# Nanobody mutations against L-rhamnose mutarotase

Target, L-rhamnose mutarotase: MERVCFLLRVRADRLDEYRERHRAVWSEMREALVECGWGNYTLFLRADGLLVGYLECEDFAAAQRCMEARAVNARWQAEMAPFFELPTGDRPGSDPAAPGRGAEEAAGTVFERLEEVFHLA

Starting nanobody, numbered sequentially along the chain: QLQLVETGGGLVKPGGSLRLSCVVSGFFLFFQKMAWVRQAPGKELEWVSSIIALRGRTYYEDSVKGRFTISTDNAKNTLYLQMSSLKPEDTAVYYCARHSPDGPEYDYWGQGTQVTVSS

The two are predicted to dock like this:
Amino acid sequence: MERVCFLLRVRADRLDEYRERHRAVWSEMREALVECGWGNYTLFLRADGLLVGYLECEDFAAAQRCMEARAVNARWQAEMAPFFELPTGDRPGSDPAAPGRGAEEAAGTVFERLEEVFHLA
Amino acid sequence: QLQLVETGGGLVKPGGSLRLSCVVSGFFLFFQKMAWVRQAPGKELEWVSSIIALRGRTYYEDSVKGRFTISTDNAKNTLYLQMSSLKPEDTAVYYCARHSPDGPEYDYWGQGTQVTVSS
């Protein structure tokens, strides 16, 4: 059993639409998540766009790979991507000269996972 | 099926430029950590650059920093490597790869595209 908590940032100018899309998550997507072992999968959204995801699973790497094999996941991800894209006109995008000596920082994860520091069953 | 297909390699003189492309199918690269990795003749694989498009982060090996630019076109599900100021030392087969979700290893690779920098 793993408990997974992660952070993402939803664009501040798309929050209402993001909420609306999650009021009616596709039935095929919900079924895939259940079949892939995403238990108690819950997304929390702060008013400034901070998104906190929580789930319970046997093995998070395996749960992610299972979803990757589902065509509905690719379709859902394509529909969700615009909610996370940073505007390039308002500030610099990724810095091409960002640190990366010997791939140290390059080995970072896609998600910002948080450390579990307490659990009460 | 998951597929990564590189194109854009070729022969170029020192100081020249090339843009490599990697068309991805089977997953949406915006939510993945993607990399370019190269192998020069007789050498070990060398990581070149990585991108996490979701977080707007890019990473470069010191020897290519300032000369190479990694980017994505999410509408085309395509990863790019813009190479400029090419040197003979950049001669290699360049692979598009996906970082494993759990570590520094790569779980999917393209076939590679040859880049040759020669006078």

All structures and changes in binding described here are computed predictions, not measurements.

## Trial 1: Tyrosine for Lys33, valine for Tyr59

With tyrosine in place of Lys33 and valine in place of Tyr59, predicted binding is judged far worse than at the start. Lys33 hydrogen-bonds to the backbone of target Gly108, which a rigid ring may struggle to reproduce; Tyr59 makes only glancing contact. The variant's placement is uncertain, and the starting sequence remains the working design.

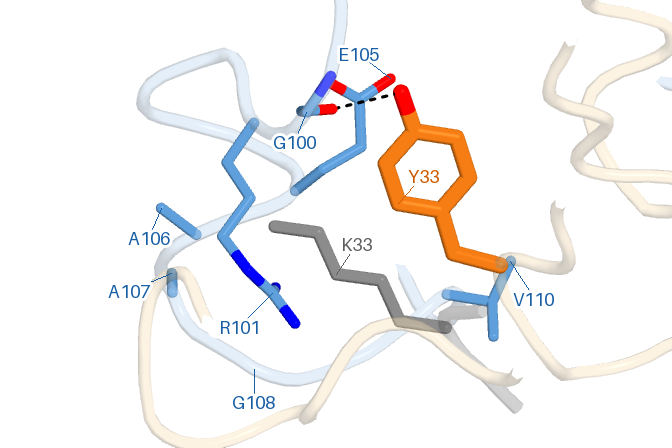
Binder Lys33 (gray) and its tyrosine replacement (orange), with target Ala106, Gly108 and Val110 (blue). Here and below, any dashes link polar atoms that lie close in one sampled model; a bond that most other predictions lack is treated as absent in the text.

## Trial 2: Methionine for Phe28, tyrosine for Arg55

Methionine in place of Phe28, with tyrosine in place of Arg55, appears to impair predicted binding severely. Phe28 lies against the target helix at Gln77, Ala78 and Ala81, a surface that may prefer a ring, while Arg55 only brushes target residues 109–112. The new contacts cannot be modelled reliably.

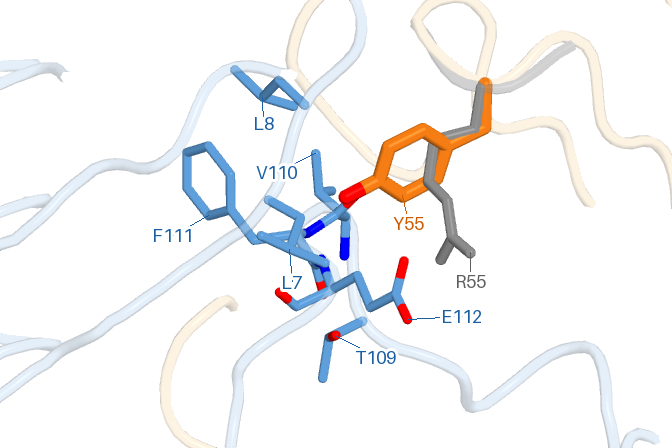
Tyrosine in place of Arg55, overlaid on the working design's pose near target Val110 and Glu112.

## Trial 3: Tyrosine for Phe31, leucine for Ile52

This trial concerns tyrosine in place of Phe31 and leucine in place of Ile52: predicted binding worsens sharply. Phe31 contacts target Gln77, Met80, Ala81 and Phe84, and Ile52 meets target Val110. An added hydroxyl or shifted branch could disturb this largely nonpolar fit, though no dependable structure shows how.

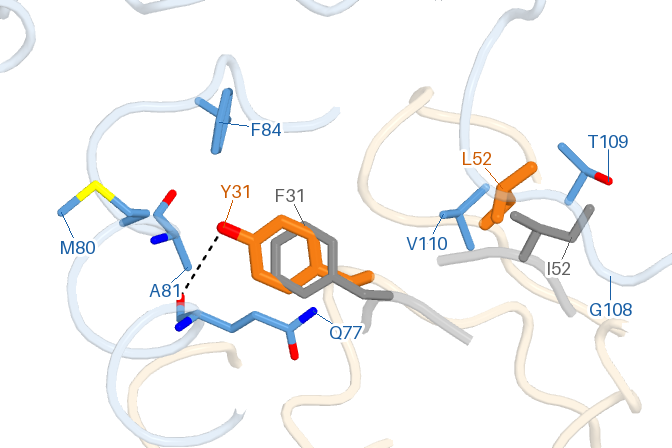
Binder Tyr31 and Leu52 with target Met80, Phe84 and Val110.

## Trial 4: Tyrosine for Phe31 and Arg57

The binder receives tyrosine in place of both Phe31 and Arg57. What follows is a predicted impairment, with the binder's position unresolved. Arg57 only grazes target Ser94, so the added hydroxyl at position 31 is again suspect, although it is not tested alone.

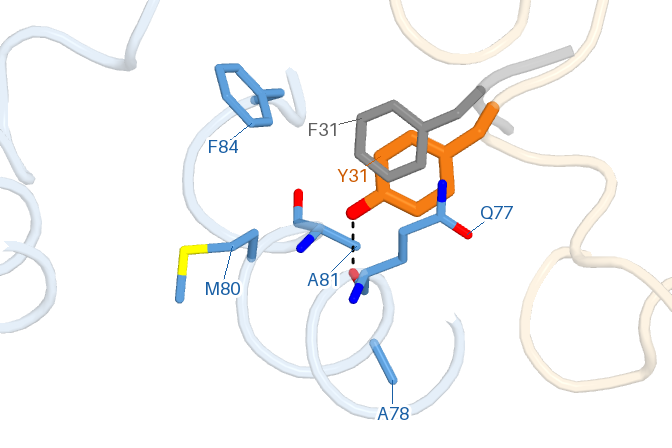
Tyrosine in place of Phe31, with target Gln77, Met80 and Phe84.

## Trial 5: Glutamate for Ser100 and Asp102

Compared with the working design, the variant with glutamate in place of both Ser100 and Asp102 is predicted to bind better. In CDR3, Asp102 touches only target Ala61. Glu102 keeps that contact and adds a hydrogen bond to target Gln64 and a salt bridge to target Arg113, plausibly through its longer reach. Glu100 merely skims target Arg65, while binder Pro101 settles against target Gln64 and Arg65. Both mutations are carried forward.

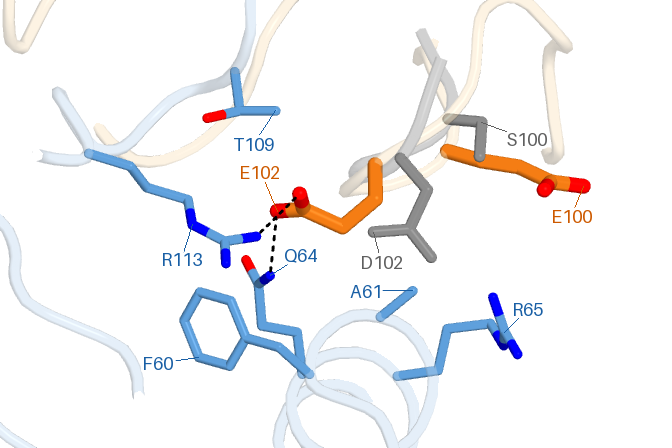
Binder Glu100 and Glu102 with target Gln64, Arg65 and Arg113.

## Trial 6: Asparagine for Phe31, glutamate for Gly56

Asparagine in place of Phe31, with glutamate in place of Gly56, appears to weaken predicted binding greatly. No reliable complex emerges. Removing the ring from target Met80 and Phe84 could be costly, as could adding a charge near target Pro92.

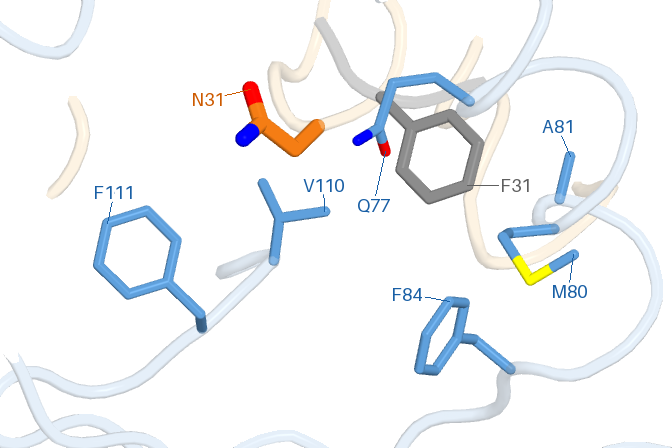
Asparagine in place of Phe31, with target Met80, Ala81 and Phe84.

## Trial 7: Leucine for Lys33, asparagine for Arg55

Here the mutations are leucine in place of Lys33 and asparagine in place of Arg55: predicted binding falls steeply. In the working design, Lys33 and Arg55 hydrogen-bond to the target backbone at Gly108 and Thr109, respectively. Leucine's side chain cannot donate such a bond and asparagine may be too short, but the variant's geometry is uncertain.

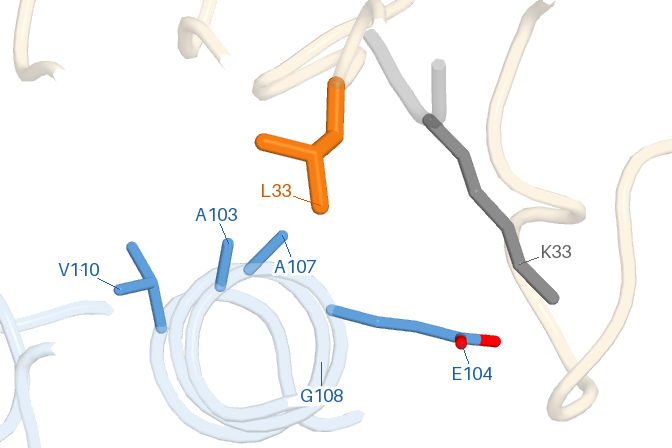
Leucine in place of Lys33, with target Ala107, Gly108 and Val110.

## Trial 8: Isoleucine for Leu54, histidine for Gly56

CDR2 takes isoleucine in place of Leu54 and histidine in place of Gly56. The predicted result is enhanced binding. Ile54 preserves the contacts with target Leu8 and Phe84. Where glycine scarcely reaches target Pro92, His56 rests against target Glu85, Leu86 and Pro92 and hydrogen-bonds to the Phe84 backbone, suggesting that it fills unused space.

Elsewhere, binder Arg55 gains a salt bridge to target Glu112 and binder Glu102 reaches target Phe60, while binder Phe31 loses target Phe84. Both mutations join the working design.

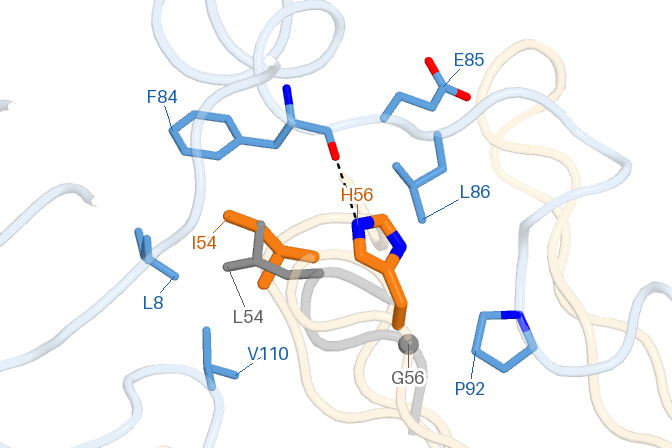
Binder Ile54 and His56 with target Leu8, Phe84, Leu86 and Pro92.

## Trial 9: Leucine for Arg55, glycine for Arg57

The variant with leucine in place of Arg55 and glycine in place of Arg57 is judged far worse in predicted binding. Glycine removes a positive charge close to target Arg101, but also the contact with it, and leucine cannot form the salt bridge to target Glu112. Those losses may outweigh any relief, though the bound arrangement is unclear.

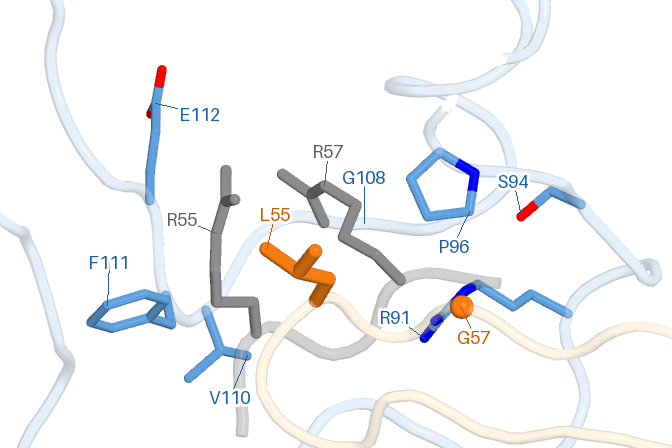
Binder Leu55 and Gly57 with target Ser94, Val110 and Glu112.

## Trial 10: Leucine for Ile52, glutamine for Thr58

Leucine in place of Ile52, with glutamine in place of Thr58, appears to reduce predicted binding sharply. Ile52 spans target Gly108, Thr109 and Val110, whereas leucine keeps only Val110. Gln58 hydrogen-bonds to the backbone of target Gly93, but Thr58's contact with target Pro92 and backbone pairing with target Arg101 disappear. The two β-branched residues may fit these loops better.

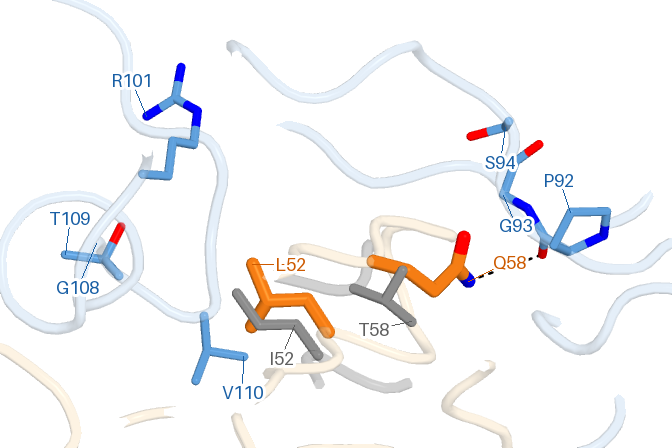
Binder Leu52 and Gln58 with target Gly93, Arg101 and Val110.

## Trial 11: Valine for Ile52, glycine for Arg55

This trial examines valine in place of Ile52 and glycine in place of Arg55: predicted binding worsens greatly. Both remove atoms facing the target loop around Val110, and glycine has no charge to offer target Glu112. That loop probably loses its support, although the variant cannot be placed with confidence.

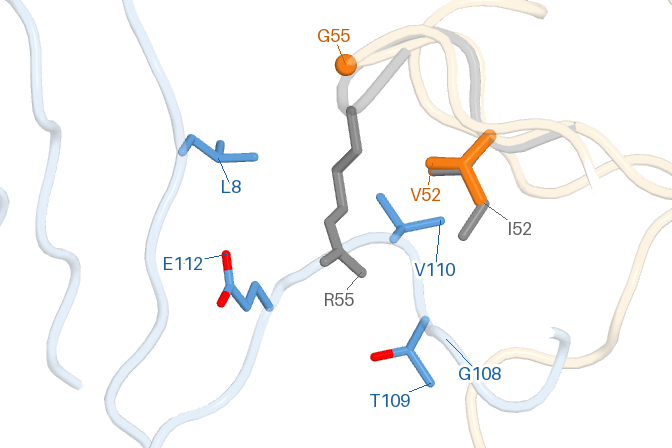
Binder Val52 and Gly55, overlaid on the working design's pose near target Val110 and Glu112.

## Trial 12: Valine for Phe31, serine for Lys33

CDR1 receives valine in place of Phe31 and serine in place of Lys33. A large predicted impairment follows. Val31 keeps target Gln77 but loses Met80 and Ala81. Lys33 hydrogen-bonds to the target backbone at Ala106 and Gly108, while serine retains only Ala106. Both replacements seem too short, and binder Arg55 also loses its salt bridge.

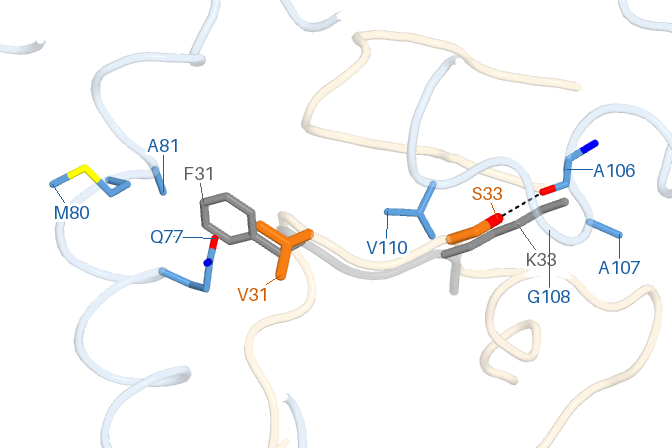
Binder Val31 and Ser33 with target Gln77, Met80, Ala106 and Gly108.

## Trial 13: Threonine for Arg55, asparagine for Tyr59

Set against the working design, threonine in place of Arg55 with asparagine in place of Tyr59 gives far worse predicted binding. Tyr59 now lies against target Arg101, Glu105 and Ala106. A small amide probably covers less of that surface, and threonine cannot replace arginine's salt bridge. The new contacts remain undetermined.

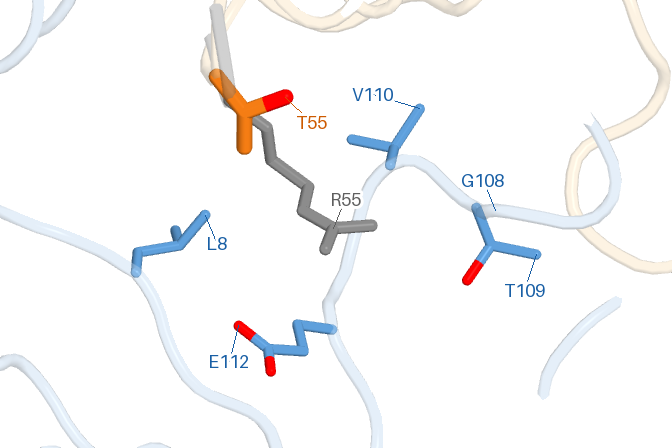
Threonine in place of Arg55, overlaid on the working design's pose near target Thr109 and Glu112.

## Trial 14: Tryptophan for Phe28, serine for Gly103

Tryptophan in place of Phe28, with serine in place of Gly103, appears to improve predicted binding. On the target helix, Trp28 keeps Ala78 and trades Gln77 and Ala81 for contact with Ala74 and a hydrogen bond to its backbone. The indole NH, which phenylalanine lacks, may explain the gain. Position 103 makes no stable contact before or after, but serine could influence CDR3, where Glu102 now touches target Thr109. Both mutations are kept.

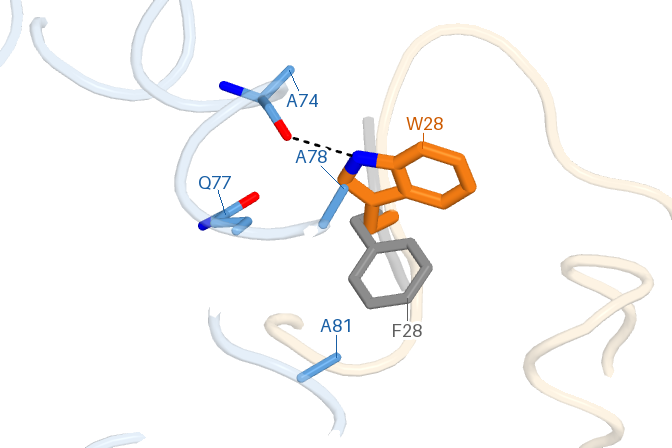
Tryptophan in place of Phe28, with target Ala74, Gln77, Ala78 and Ala81.

## Trial 15: Tyrosine for Gln32, leucine for Arg55

Under test are tyrosine in place of Gln32 and leucine in place of Arg55: predicted binding drops steeply. Gln32 hydrogen-bonds to target Glu68 and Arg55 pairs with target Glu112. Both acidic residues may lose their partners, though the modelled complex is too uncertain to confirm this.

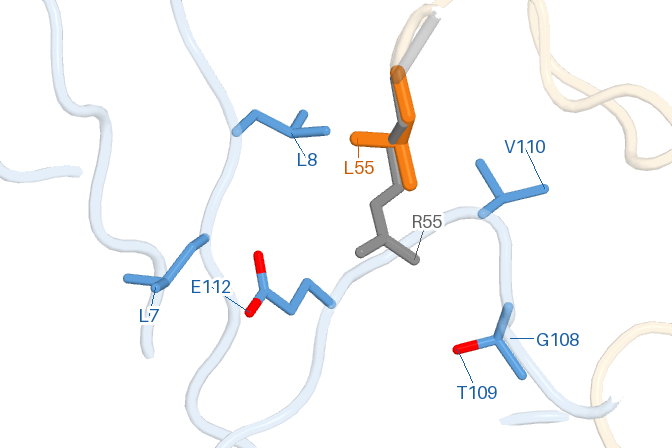
Leucine in place of Arg55, overlaid on the working design's pose near target Val110 and Glu112.

## Trial 16: Tyrosine for Ile54, isoleucine for Tyr59

The binder takes tyrosine in place of Ile54 and isoleucine in place of Tyr59. What follows is a severe predicted loss of binding, without a trustworthy structure. Tyrosine may crowd target Leu8 and Phe84, while isoleucine lacks the broad ring that meets target Arg101, Glu105 and Ala106.

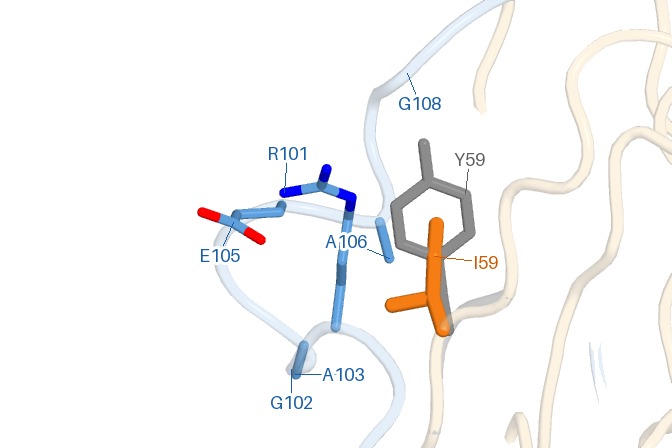
Isoleucine in place of Tyr59, overlaid on the working design's pose near target Arg101 and Glu105.

## Trial 17: Asparagine for Phe30, glutamate for Arg57

With asparagine in place of Phe30 and glutamate in place of Arg57, predicted binding is judged far worse. Glutamate might be expected to suit nearby target Arg101, but any benefit may be outweighed by removing Phe30's ring from target Ala81, Phe84 and Glu85. How the variant sits is unresolved.

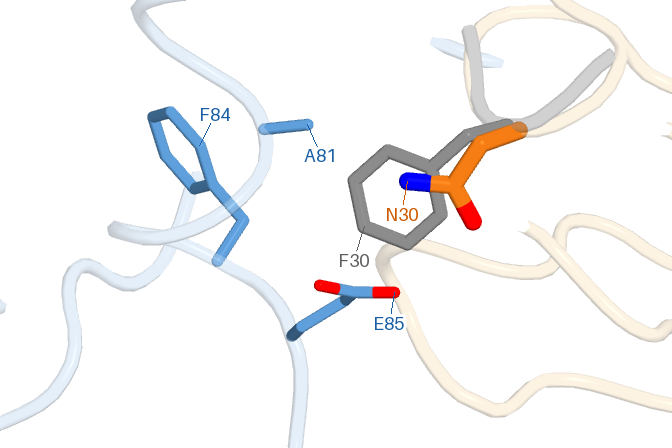
Asparagine in place of Phe30, overlaid on the working design's pose near target Ala81, Phe84 and Glu85.

## Trial 18: Isoleucine for Trp28, methionine for Ile54

Isoleucine in place of Trp28, with methionine in place of Ile54, appears to impair predicted binding greatly. Ile28 touches target Gln77 and Ala78 but loses Ala74 and its hydrogen bond. Met54 keeps target Leu8 and exchanges Phe84 for Val110. Hydrophobicity alone seems insufficient at one or both positions.

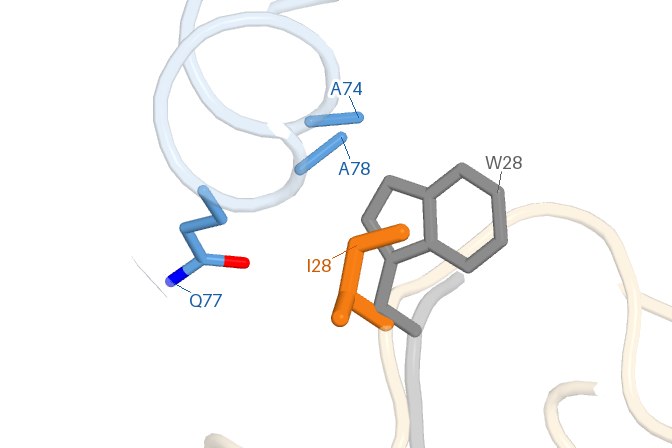
Isoleucine in place of Trp28, with target Ala74, Gln77 and Ala78.

## The final design and the target's preferences

The best design carries Trp28, Ile54, His56, Glu100, Glu102 and Ser103, and is predicted to bind far better than the starting nanobody.

Final sequence: QLQLVETGGGLVKPGGSLRLSCVVSGFWLFFQKMAWVRQAPGKELEWVSSIIAIRHRTYYEDSVKGRFTISTDNAKNTLYLQMSSLKPEDTAVYYCARHEPESPEYDYWGQGTQVTVSS

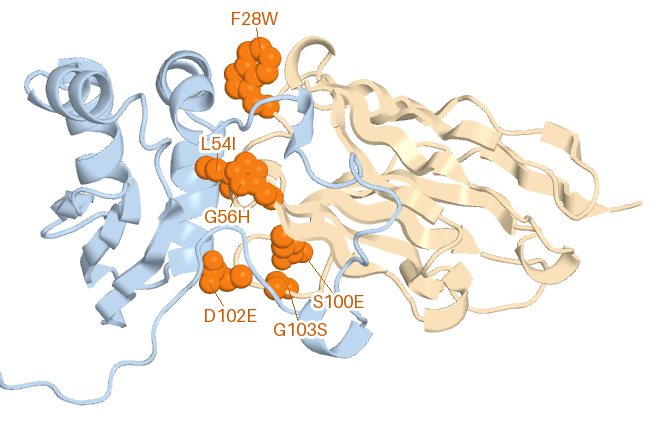
The final complex, with the target pale blue, the binder pale orange and side chains that differ from the start as orange spheres.

Because the mutations come in pairs, individual preferences are inferred. Along target residues 74–85, the predictions favor binder aromatics: tryptophan at 28 and phenylalanine at 30 and 31. For target loop residues 106–112, they favor the long, positive hydrogen-bond donors Lys33 and Arg55, together with Ile52. Elsewhere in CDR2, they favor a branched aliphatic residue at 54, a hydrogen-bonding histidine at 56, and retention of Thr58 and Tyr59. In CDR3, they favor an acid at 102 long enough to reach target Gln64 and Arg113.

The predictions disfavor shrinking the contacting aromatics, adding polarity at binder position 31, and replacing binder Lys33, Ile52 or Arg55. Binder Arg57 sits beside a like charge, yet no tested pair that replaces it improves predicted binding.